# Side-chain substitutions in a minibinder against a TetR family regulator

A phenylalanine at the end of a target helix meets three parts of this 65-residue minibinder: its first helix, its second helix and its tail. The target is a TetR family regulatory protein from Microbacteriaceae.

Target sequence: MSESAKSPADAATPGLRERRMGRTRRELTANARRLTVEHGLNGFTVEELCEIVGVSRRTFFNYFPSKEEAVIGHRDDGLDAEALTEFINARPADCVGLSPTLLDDLLEMVIVTLGQFRDEGADITPPEAVIAREPQLLGKFLREGAEMERLLVGVIATREGLPGGDAVAEMAVAVLTAIVRRAAALFFRPGNDISFIEHLTSSADAATALFAAALRR

Starting binder sequence: MKYDFDAGTDEERPHLEGLQYAVDRMEEKLREAGGDPDDEDVKEERLVIHLLIKFLPFALLGLNQ

Predicted starting complex, target first:
Amino acid sequence: MSESAKSPADAATPGLRERRMGRTRRELTANARRLTVEHGLNGFTVEELCEIVGVSRRTFFNYFPSKEEAVIGHRDDGLDAEALTEFINARPADCVGLSPTLLDDLLEMVIVTLGQFRDEGADITPPEAVIAREPQLLGKFLREGAEMERLLVGVIATREGLPGGDAVAEMAVAVLTAIVRRAAALFFRPGNDISFIEHLTSSADAATALFAAALRR
Amino acid sequence: MKYDFDAGTDEERPHLEGLQYAVDRMEEKLREAGGDPDDEDVKEERLVIHLLIKFLPFALLGLNQ
């Protein structure tokens, strides 16, 4: 059962090895979440999970220190990493100083992330269902999300050539969060029949209009 | 599906209130869809909740206001 961890072909082709490791890790999380919803966190063993995915216990512990961490999932899993890479690569090559596309690129990253979650949709147990079954996991899910927000500040600072802890990078995330919050509030409002992406776009347009007006002094 | 708020800490409480609001709205959409989990509106509600939990949890703060 350990052959999925490494093979001669994977060692000779590092990109393939990384992609296979990512798929195995995501399969462990998906199955751990499903088993948690069906049986509770204490209703299955690491060995049972490993048998379903087709890996050894040794391989499991190379990815996660416990079942609980497998249920939460790894920061490097999947869709957020790809969306972040696309965001980084979207910076204009000839840009000097703060890029004029920063906000639009952040909004595109949100849209891409939603698309990636949609592509996973039917095969993934949603985090709110896991939280409903095992409420003690709520804090860990929120901490992973909050860590992603802090990582985004760092990614923005690096992309834009700003120092660590830079106020502009922090404000970019704060503005993005406000735009998403307004879009979510409108989206969940009783009687709404407008898509989230439409509310996201209109909220971003409002923020842009506000800032543009301030610049016309 | 319903969340039990007594599982959260005081620090987590504001995020939990926003999450509960969003889940309540999704459950209303599910009832309108006759309990069909594959309804396109219900699926969009779940995706947005997923985004908020996994990516931008500070957007949950005050969502129910």
């Amino acid at each position: 059962m350990s052959e999925s961890a490494k093979s001669p072909a994977d060692a000779a082709t590092p990109g393939l090895r990384e992609r296979r490791m990512g798929r195995t890790r995501r399969e462990l999380t998906a199955n751990a979440r499903r088993l948690t919803v069906e049986h509770g966190l204490n209703g299955f063993t690491v060995e049972e999970l490993c048998e379903i995915v087709g890996v050894s216990r040794r391989t499991f512990f190379n990815y996660f220190p416990s079942k609980e961490e497998a249920v939460i999932g790894h920061r490097d899993d999947g869709l957020d990493a790809e969306a972040l890479t696309e965001f980084i690569n979207a910076r204009p090559a000839d840009c000097v100083g703060l890029s004029p596309t920063l906000l639009d690129d952040l909004l595109e990253m949100v849209i891409v992330t939603l698309g990636q979650f949609r592509d996973e949709g039917a095969d993934i147990t949603p985090p709110e269902a896991v939280i409903a079954r095992e409420p003690q996991l709520l804090g860990k899910f929120l901490r992973e999300g909050a860590e992603m927000e802090r990582l985004l500040v760092g990614v923005i600072a690096t992309r834009e050539g700003l120092p660590g802890g830079d106020a502009v990078a922090e404000m970019a995330v704060a503005v993005l969060t406000a735009i998403v919050r307004r879009a979510a509030a409108l989206f969940f409002r009783p009687g709404n029949d407008i898509s989230f992406i439409e509310h996201l776009t209109s909220s971003a347009d409002a923020a842009t209009a506000l800032f543009a007006a301030a610049l016309r002094r | 599906m319903k969340y039990d708020f007594d599982a959260g800490t005081d620090e987590e409480r504001p995020h939990l209130e926003g999450l509960q609001y969003a889940v309540d709205r999704m459950e209303e959409k599910l009832r309108e869809a006759g309990g069909d989990p594959d309804d396109e509106d219900v699926k969009e509600e779940r995706l947005v909740i997923h985004l908020l939990i996994k990516f931008l949890p500070f957007a949950l703060l005050g969502l129910n206001q």

All structures and outcomes here are computed, and none is measured in an experiment. The phenylalanine is the target's F188. Each variant is made from, and compared with, the best design so far, called the parent sequence. Substituted positions always belong to the binder.

## H to V at position 15 and V to N at position 48

What happens with valine in the first helix and asparagine in the second?

Prediction: The pair is predicted to destabilize the complex greatly. In the parent sequence, H15 lies against the target's L142, and V48 sits among the target's F187, F188 and F196. The variant cannot be placed reliably. A polar amide probably suits that aromatic cluster poorly, although either substitution could contribute.

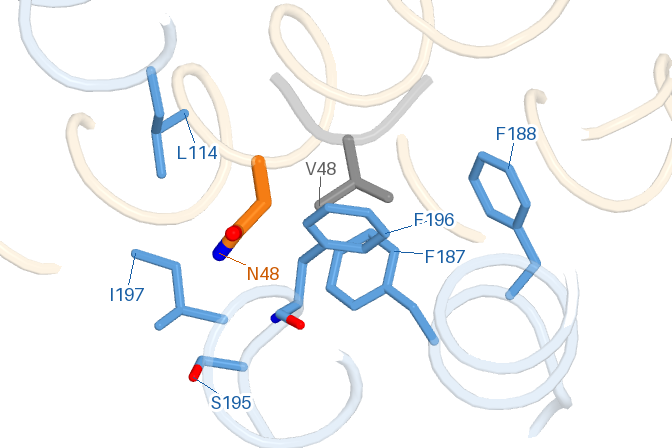
V to N at position 48, with the old side chain gray, the new one orange, and target residues including F187, F188 and F196 blue. Each close-up shows one of several predicted models, with close polar atoms joined by dashes; some don't hold up in repeat predictions, and the text doesn't count them.

## L to V at position 47 and I to R at position 53

How does the second helix respond to valine and arginine?

Prediction: Predicted affinity decreases. Position 47 keeps the target's F117 and R118 and adds L114. Isoleucine 53 touches the target's P127, E128 and F141, whereas arginine retains only P127. The lost packing suggests that a long, charged side chain fits badly here.

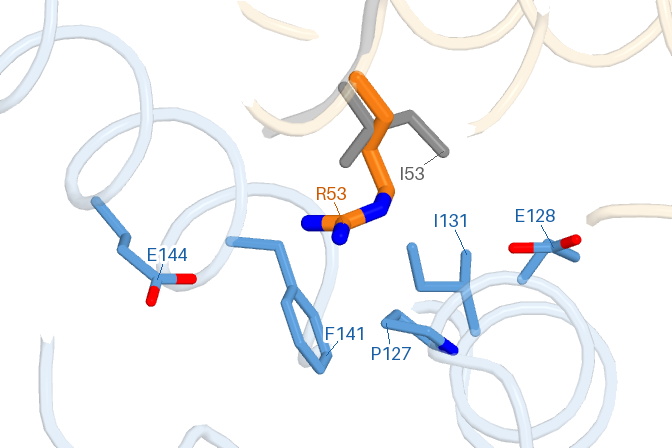
I to R at position 53, with target P127, E128 and F141.

## L to S at position 56

What does a small polar residue do at the start of the tail?

Prediction: Predicted affinity is essentially unchanged. Leucine rests on the target's E149 and V180, which serine only grazes. New contacts elsewhere, including a hydrogen bond from binder Y21 to the backbone of target F188, may compensate.

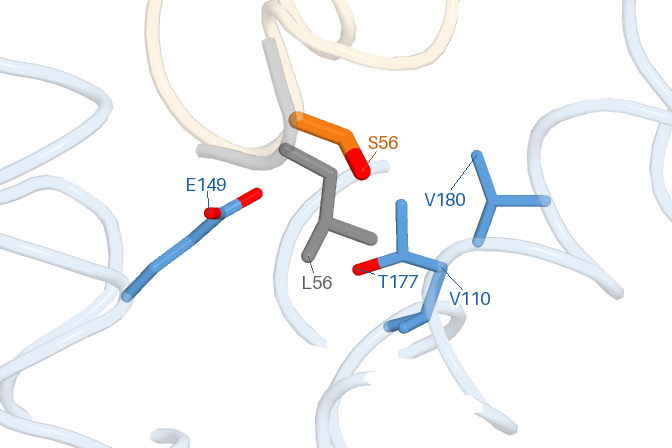
L to S at position 56, with target E149, T177 and V180.

## Y to H at position 3 and A to E at position 22

What follows from histidine in the opening loop and glutamate in the first helix?

Prediction: Predicted affinity decreases sharply. Binder Y3 touches the target's E128 and A132 and hydrogen-bonds to the E128 backbone, while binder A22 meets target F188. Neither replacement keeps these contacts, and the binder shifts. Losing the tyrosine anchor, putting a charge beside an aromatic ring, or both may be responsible.

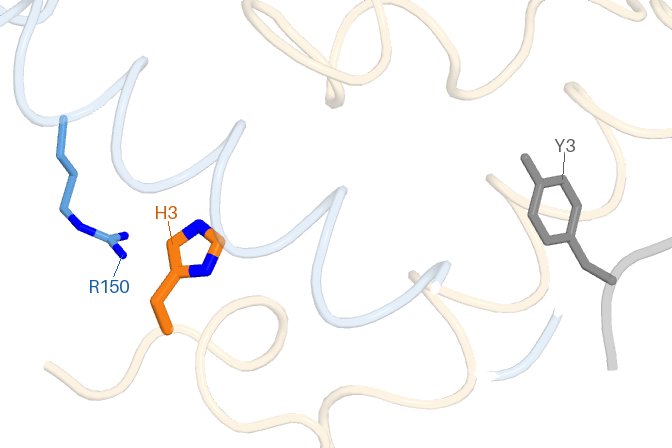
Y to H at position 3, with target R150 and the old binder overlaid on the new pose.

## A to I at position 7

Does a larger hydrophobic residue in the opening loop matter?

Prediction: The modelled complex is about as stable as before. Both side chains touch the target's P135, so the added bulk appears to find no further partner.

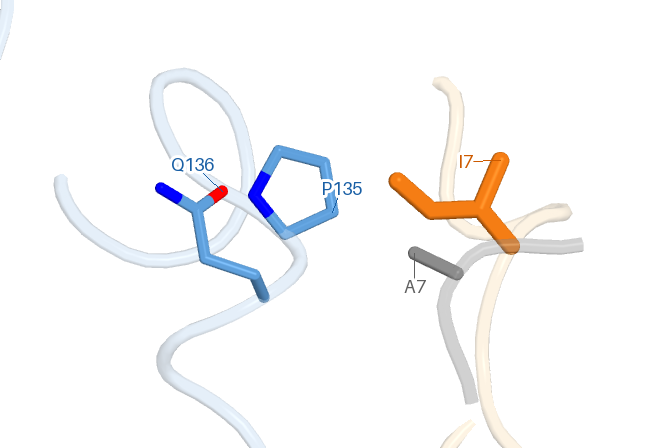
A to I at position 7, with target P135 and Q136.

## M to H at position 1 and L to W at position 63

How does changing both ends of the binder affect it?

Prediction: These substitutions are predicted to destabilize the complex. Histidine gives up methionine's contacts with the target's A129 and A132. Tryptophan keeps leucine's partners, the target's A184, A185 and F188, and adds R181. The loss at position 1 is a plausible cause, but the bulky ring may also carry a cost.

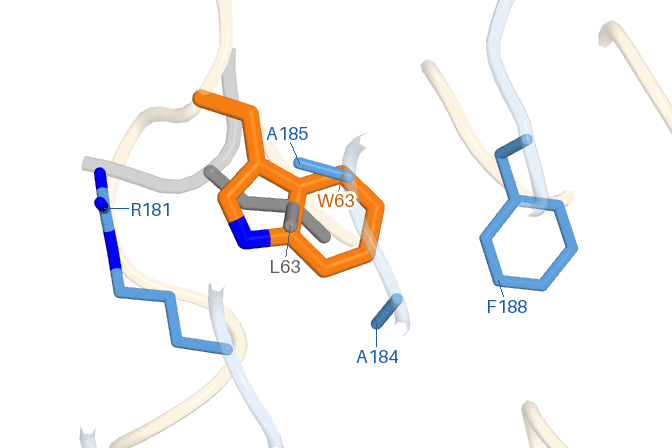
L to W at position 63, with target R181, A184, A185 and F188.

## L to V at position 47

What does this valine do alone?

Prediction: Predicted affinity stays about level. Valine again adds the target's L114 to F117 and R118. This points to arginine 53 as the likely source of the decrease when the two are combined.

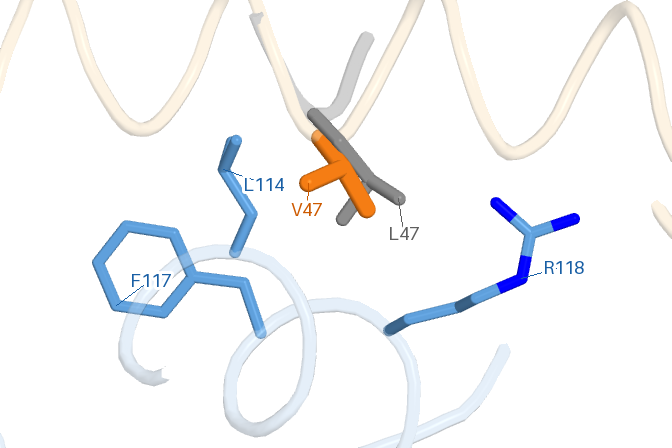
L to V at position 47, with target L114, F117 and R118.

## I to Y at position 49

How does an aromatic ring fare midway along the second helix?

Prediction: It is predicted to destabilize the complex severely. Isoleucine bridges the target's E128 and F188, but tyrosine touches only E128. Binder L51 also loses the target's V110 and L114, suggesting that the larger side chain disturbs how the helix sits.

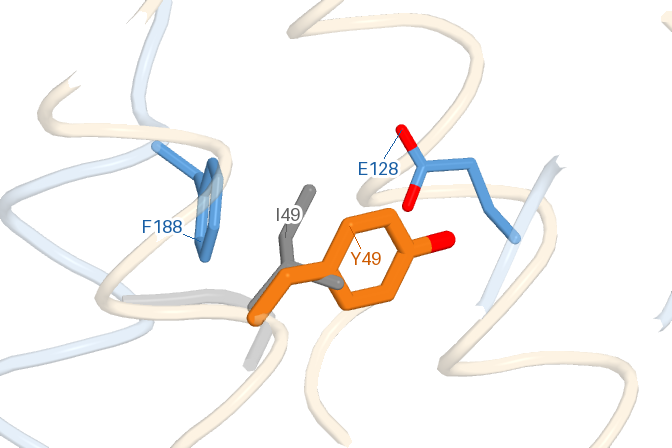
I to Y at position 49, with target E128 and F188.

## P to A at position 57

What happens when alanine replaces the tail's proline?

Prediction: There is a large decrease in predicted affinity. Proline lies against the target's G145 and E149, while alanine meets L142 and G145 in a shifted complex. Proline restricts backbone rotation, so it may hold the tail in a shape that helps position the whole binder.

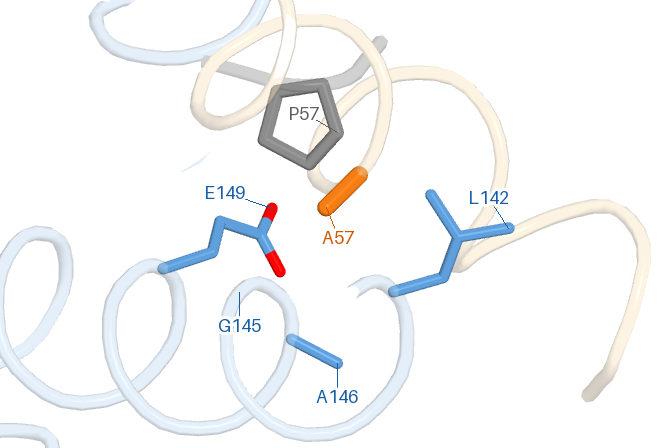
P to A at position 57, with target L142, G145 and E149.

## R to P at position 46

What does proline do within the second helix?

Prediction: Predicted affinity decreases steeply. Arginine only brushes the target's E128, yet the proline variant has no dependable bound arrangement. Proline lacks the backbone hydrogen used in helical hydrogen bonds, so damage to the helix is a likelier cause than the lost contact.

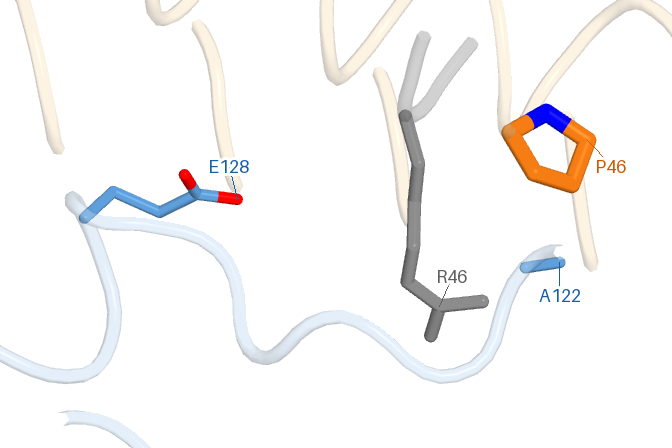
R to P at position 46, with target A122 and E128.

## L to V at position 61

How does a shorter branched residue affect the tail?

Prediction: Predicted affinity increases, and this variant becomes the parent sequence. Leucine's backbone hydrogen-bonds to the target's R181, which valine only skims. Elsewhere, binder I53 gains target I131 and binder P57 loses target E149. These contacts do not clearly explain the improvement.

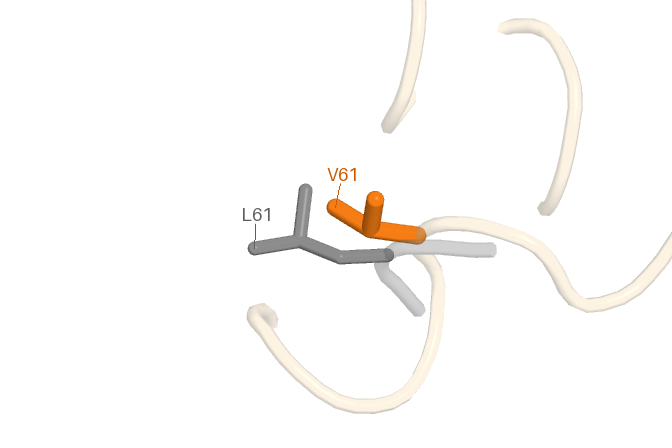
L to V at position 61, with no target residue near enough to be drawn.

## L to P at position 52 and L to E at position 63

What results from exchanging two leucines for proline and glutamate?

Prediction: The combination is predicted to destabilize the complex strongly. Binder L52 touches the target's A184, and binder L63 covers the target's A184, A185 and F188. Neither replacement holds a lasting contact, and the binder moves. Proline may distort the helix, and glutamate seems ill suited to a nonpolar patch, but their effects cannot be separated.

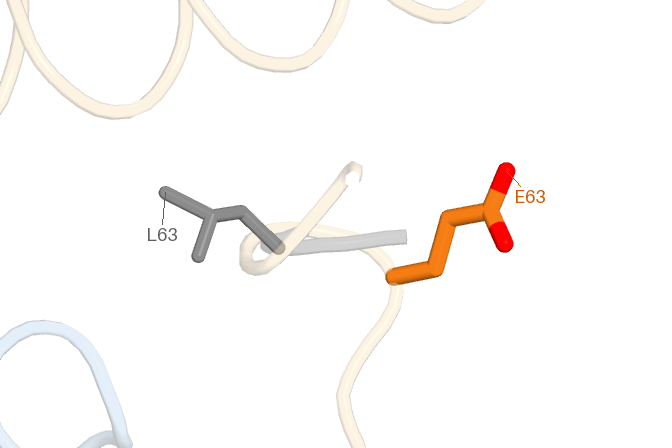
L to E at position 63, with the old binder overlaid on the new pose and no target residue near enough to be drawn.

## E to H at position 45 and L to F at position 56

What is the effect of introducing two rings?

Prediction: Together they are predicted to stabilize the complex, and both enter the parent sequence. Histidine keeps glutamate's contacts with the target's F187 and F188. Phenylalanine retains the target's L176 and V180 and trades E149 for V110 and T177. Removing a charge beside aromatic residues could help, as could filling a largely hydrophobic pocket, though neither is tested alone.

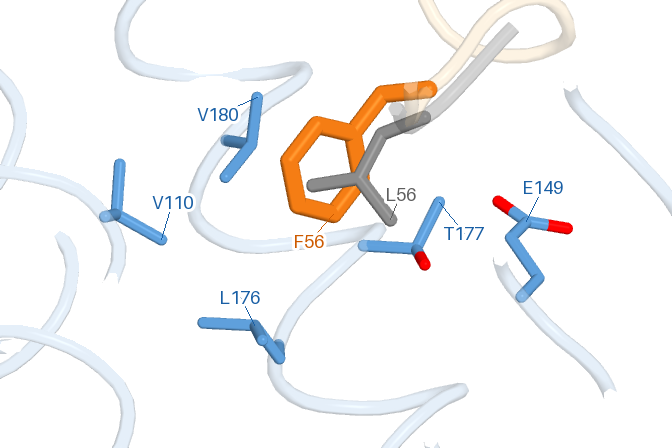
L to F at position 56, with target V110, L176, T177 and V180.

## H to M at position 45 and L to M at position 52

How do two methionines behave in the second helix?

Prediction: Predicted affinity hardly moves, so the parent sequence stays. Position 45 still meets the target's F187 and F188, while position 52 switches from target A184 to F188. The histidine ring itself therefore seems dispensable.

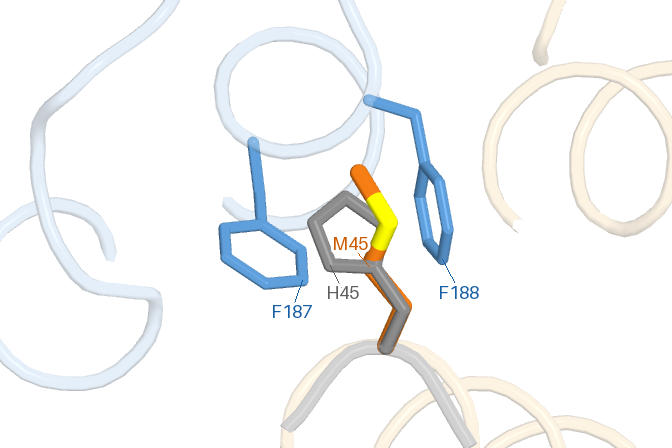
H to M at position 45, with target F187 and F188.

## G to V at position 8 and L to A at position 47

What happens when one residue grows and another shrinks?

Prediction: Predicted affinity increases, and both substitutions are carried forward. Valine reaches the target's L138, where glycine has no consistent partner. Alanine keeps the target's F117 and R118 and adds L114, and binder P37 gains target A122. The new loop contact or a closer-fitting helix may help. Reaching L114 is probably insufficient, since valine 47 does so without benefit.

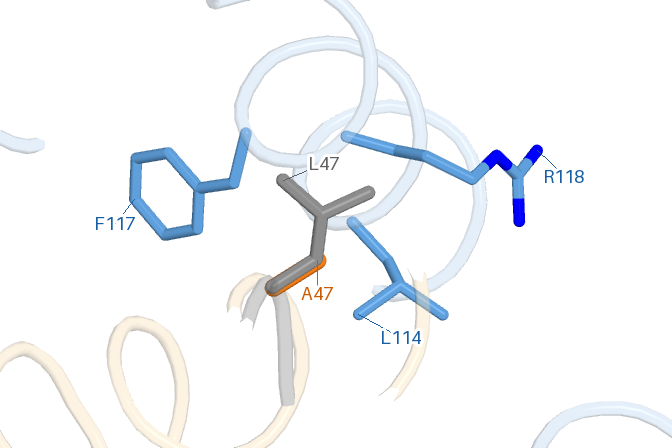
L to A at position 47, with target L114, F117 and R118.

## E to Q at position 12 and F to V at position 55

What follows from removing a charge and an aromatic ring?

Prediction: Computed stability is much the same, and neither substitution is kept. Position 12 moves from the target's L138 to L142. Phenylalanine 55 touches the target's G78, L79, T113, F117 and M148, while valine keeps only the first two. New contacts, including a hydrogen bond between binder H50 and target E120, may offset the loss.

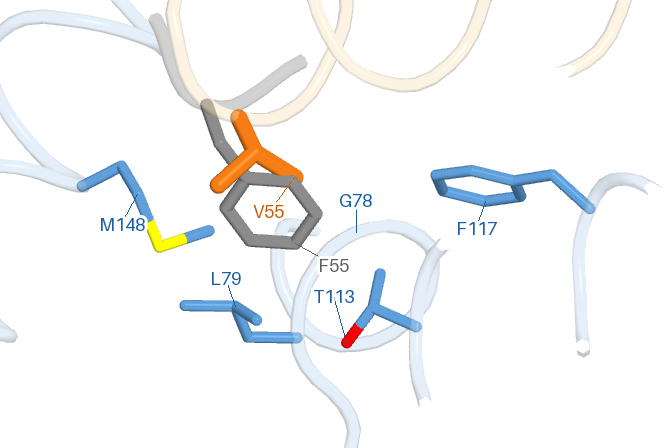
F to V at position 55, with target G78, L79, T113, F117 and M148.

## E to T at position 44

How does a short hydroxyl-bearing side chain compare with glutamate?

Prediction: Predicted affinity is similar, leaving the parent sequence in place. Glutamate touches the target's F187 and S195 and hydrogen-bonds to the F196 backbone. Threonine keeps F187 and bonds to the target's R118 instead, apparently an even exchange.

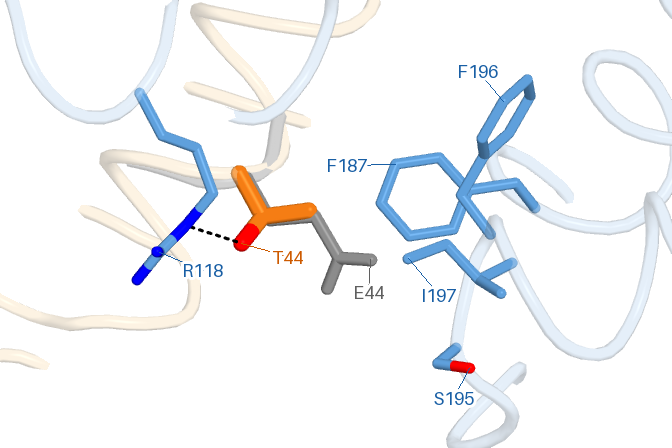
E to T at position 44, with target R118, F187, S195 and F196.

## E to Q at position 12 and F to N at position 58

What do two amide side chains change?

Prediction: They leave predicted affinity roughly as it is and are not retained. Position 12 stays on the target's L138. Phenylalanine 58 hydrogen-bonds through its backbone to the target's R181, which asparagine contacts only faintly. Neither that bond nor the ring appears essential.

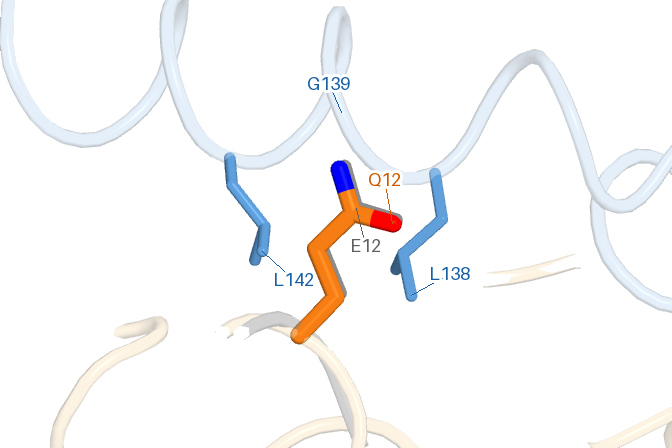
E to Q at position 12, with target L138, G139 and L142.

## The resulting design

The best design overall has this sequence: MKYDFDAVTDEERPHLEGLQYAVDRMEEKLREAGGDPDDEDVKEHRAVIHLLIKFFPFALVGLNQ

It carries G to V at position 8, E to H at position 45, L to A at position 47, L to F at position 56 and L to V at position 61. Its predicted affinity is far higher than that of the start, and its interface is modelled with confidence.

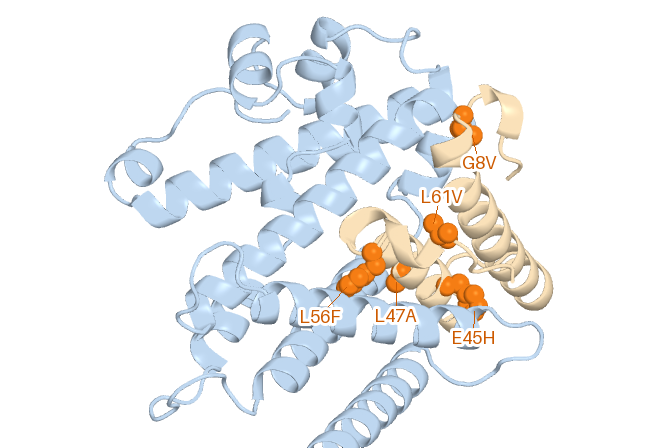
The whole final complex, with the target pale blue, the binder pale orange and the side chains that differ from the start as orange spheres.

## What this target wants from a binder

The predictions favor an unbroken second helix with a hydrophobic face. Binder V48, I49, L51 and I53 lay aliphatic side chains across the target's L114, F117, F141, F187, F188 and F196. Beside them, the best-ranked designs have histidine or methionine at position 45 and a small alanine at 47. In the tail, the predictions favor proline at 57 and valine at 61. Paired substitutions give less certain support to phenylalanine at 56 and leucine at 63, and to methionine at 1, tyrosine at 3 and valine at 8 in the opening loop.

The predictions argue against proline within the second helix, tyrosine at 49 and probably arginine at 53. Polar or charged residues at 22, 48 and 63, all facing the target's F188, appear only in much poorer variants, though always with a second substitution. Positions 7, 12, 44, 55 and 58 tolerate the replacements tried, so a contact alone does not show that a side chain is needed.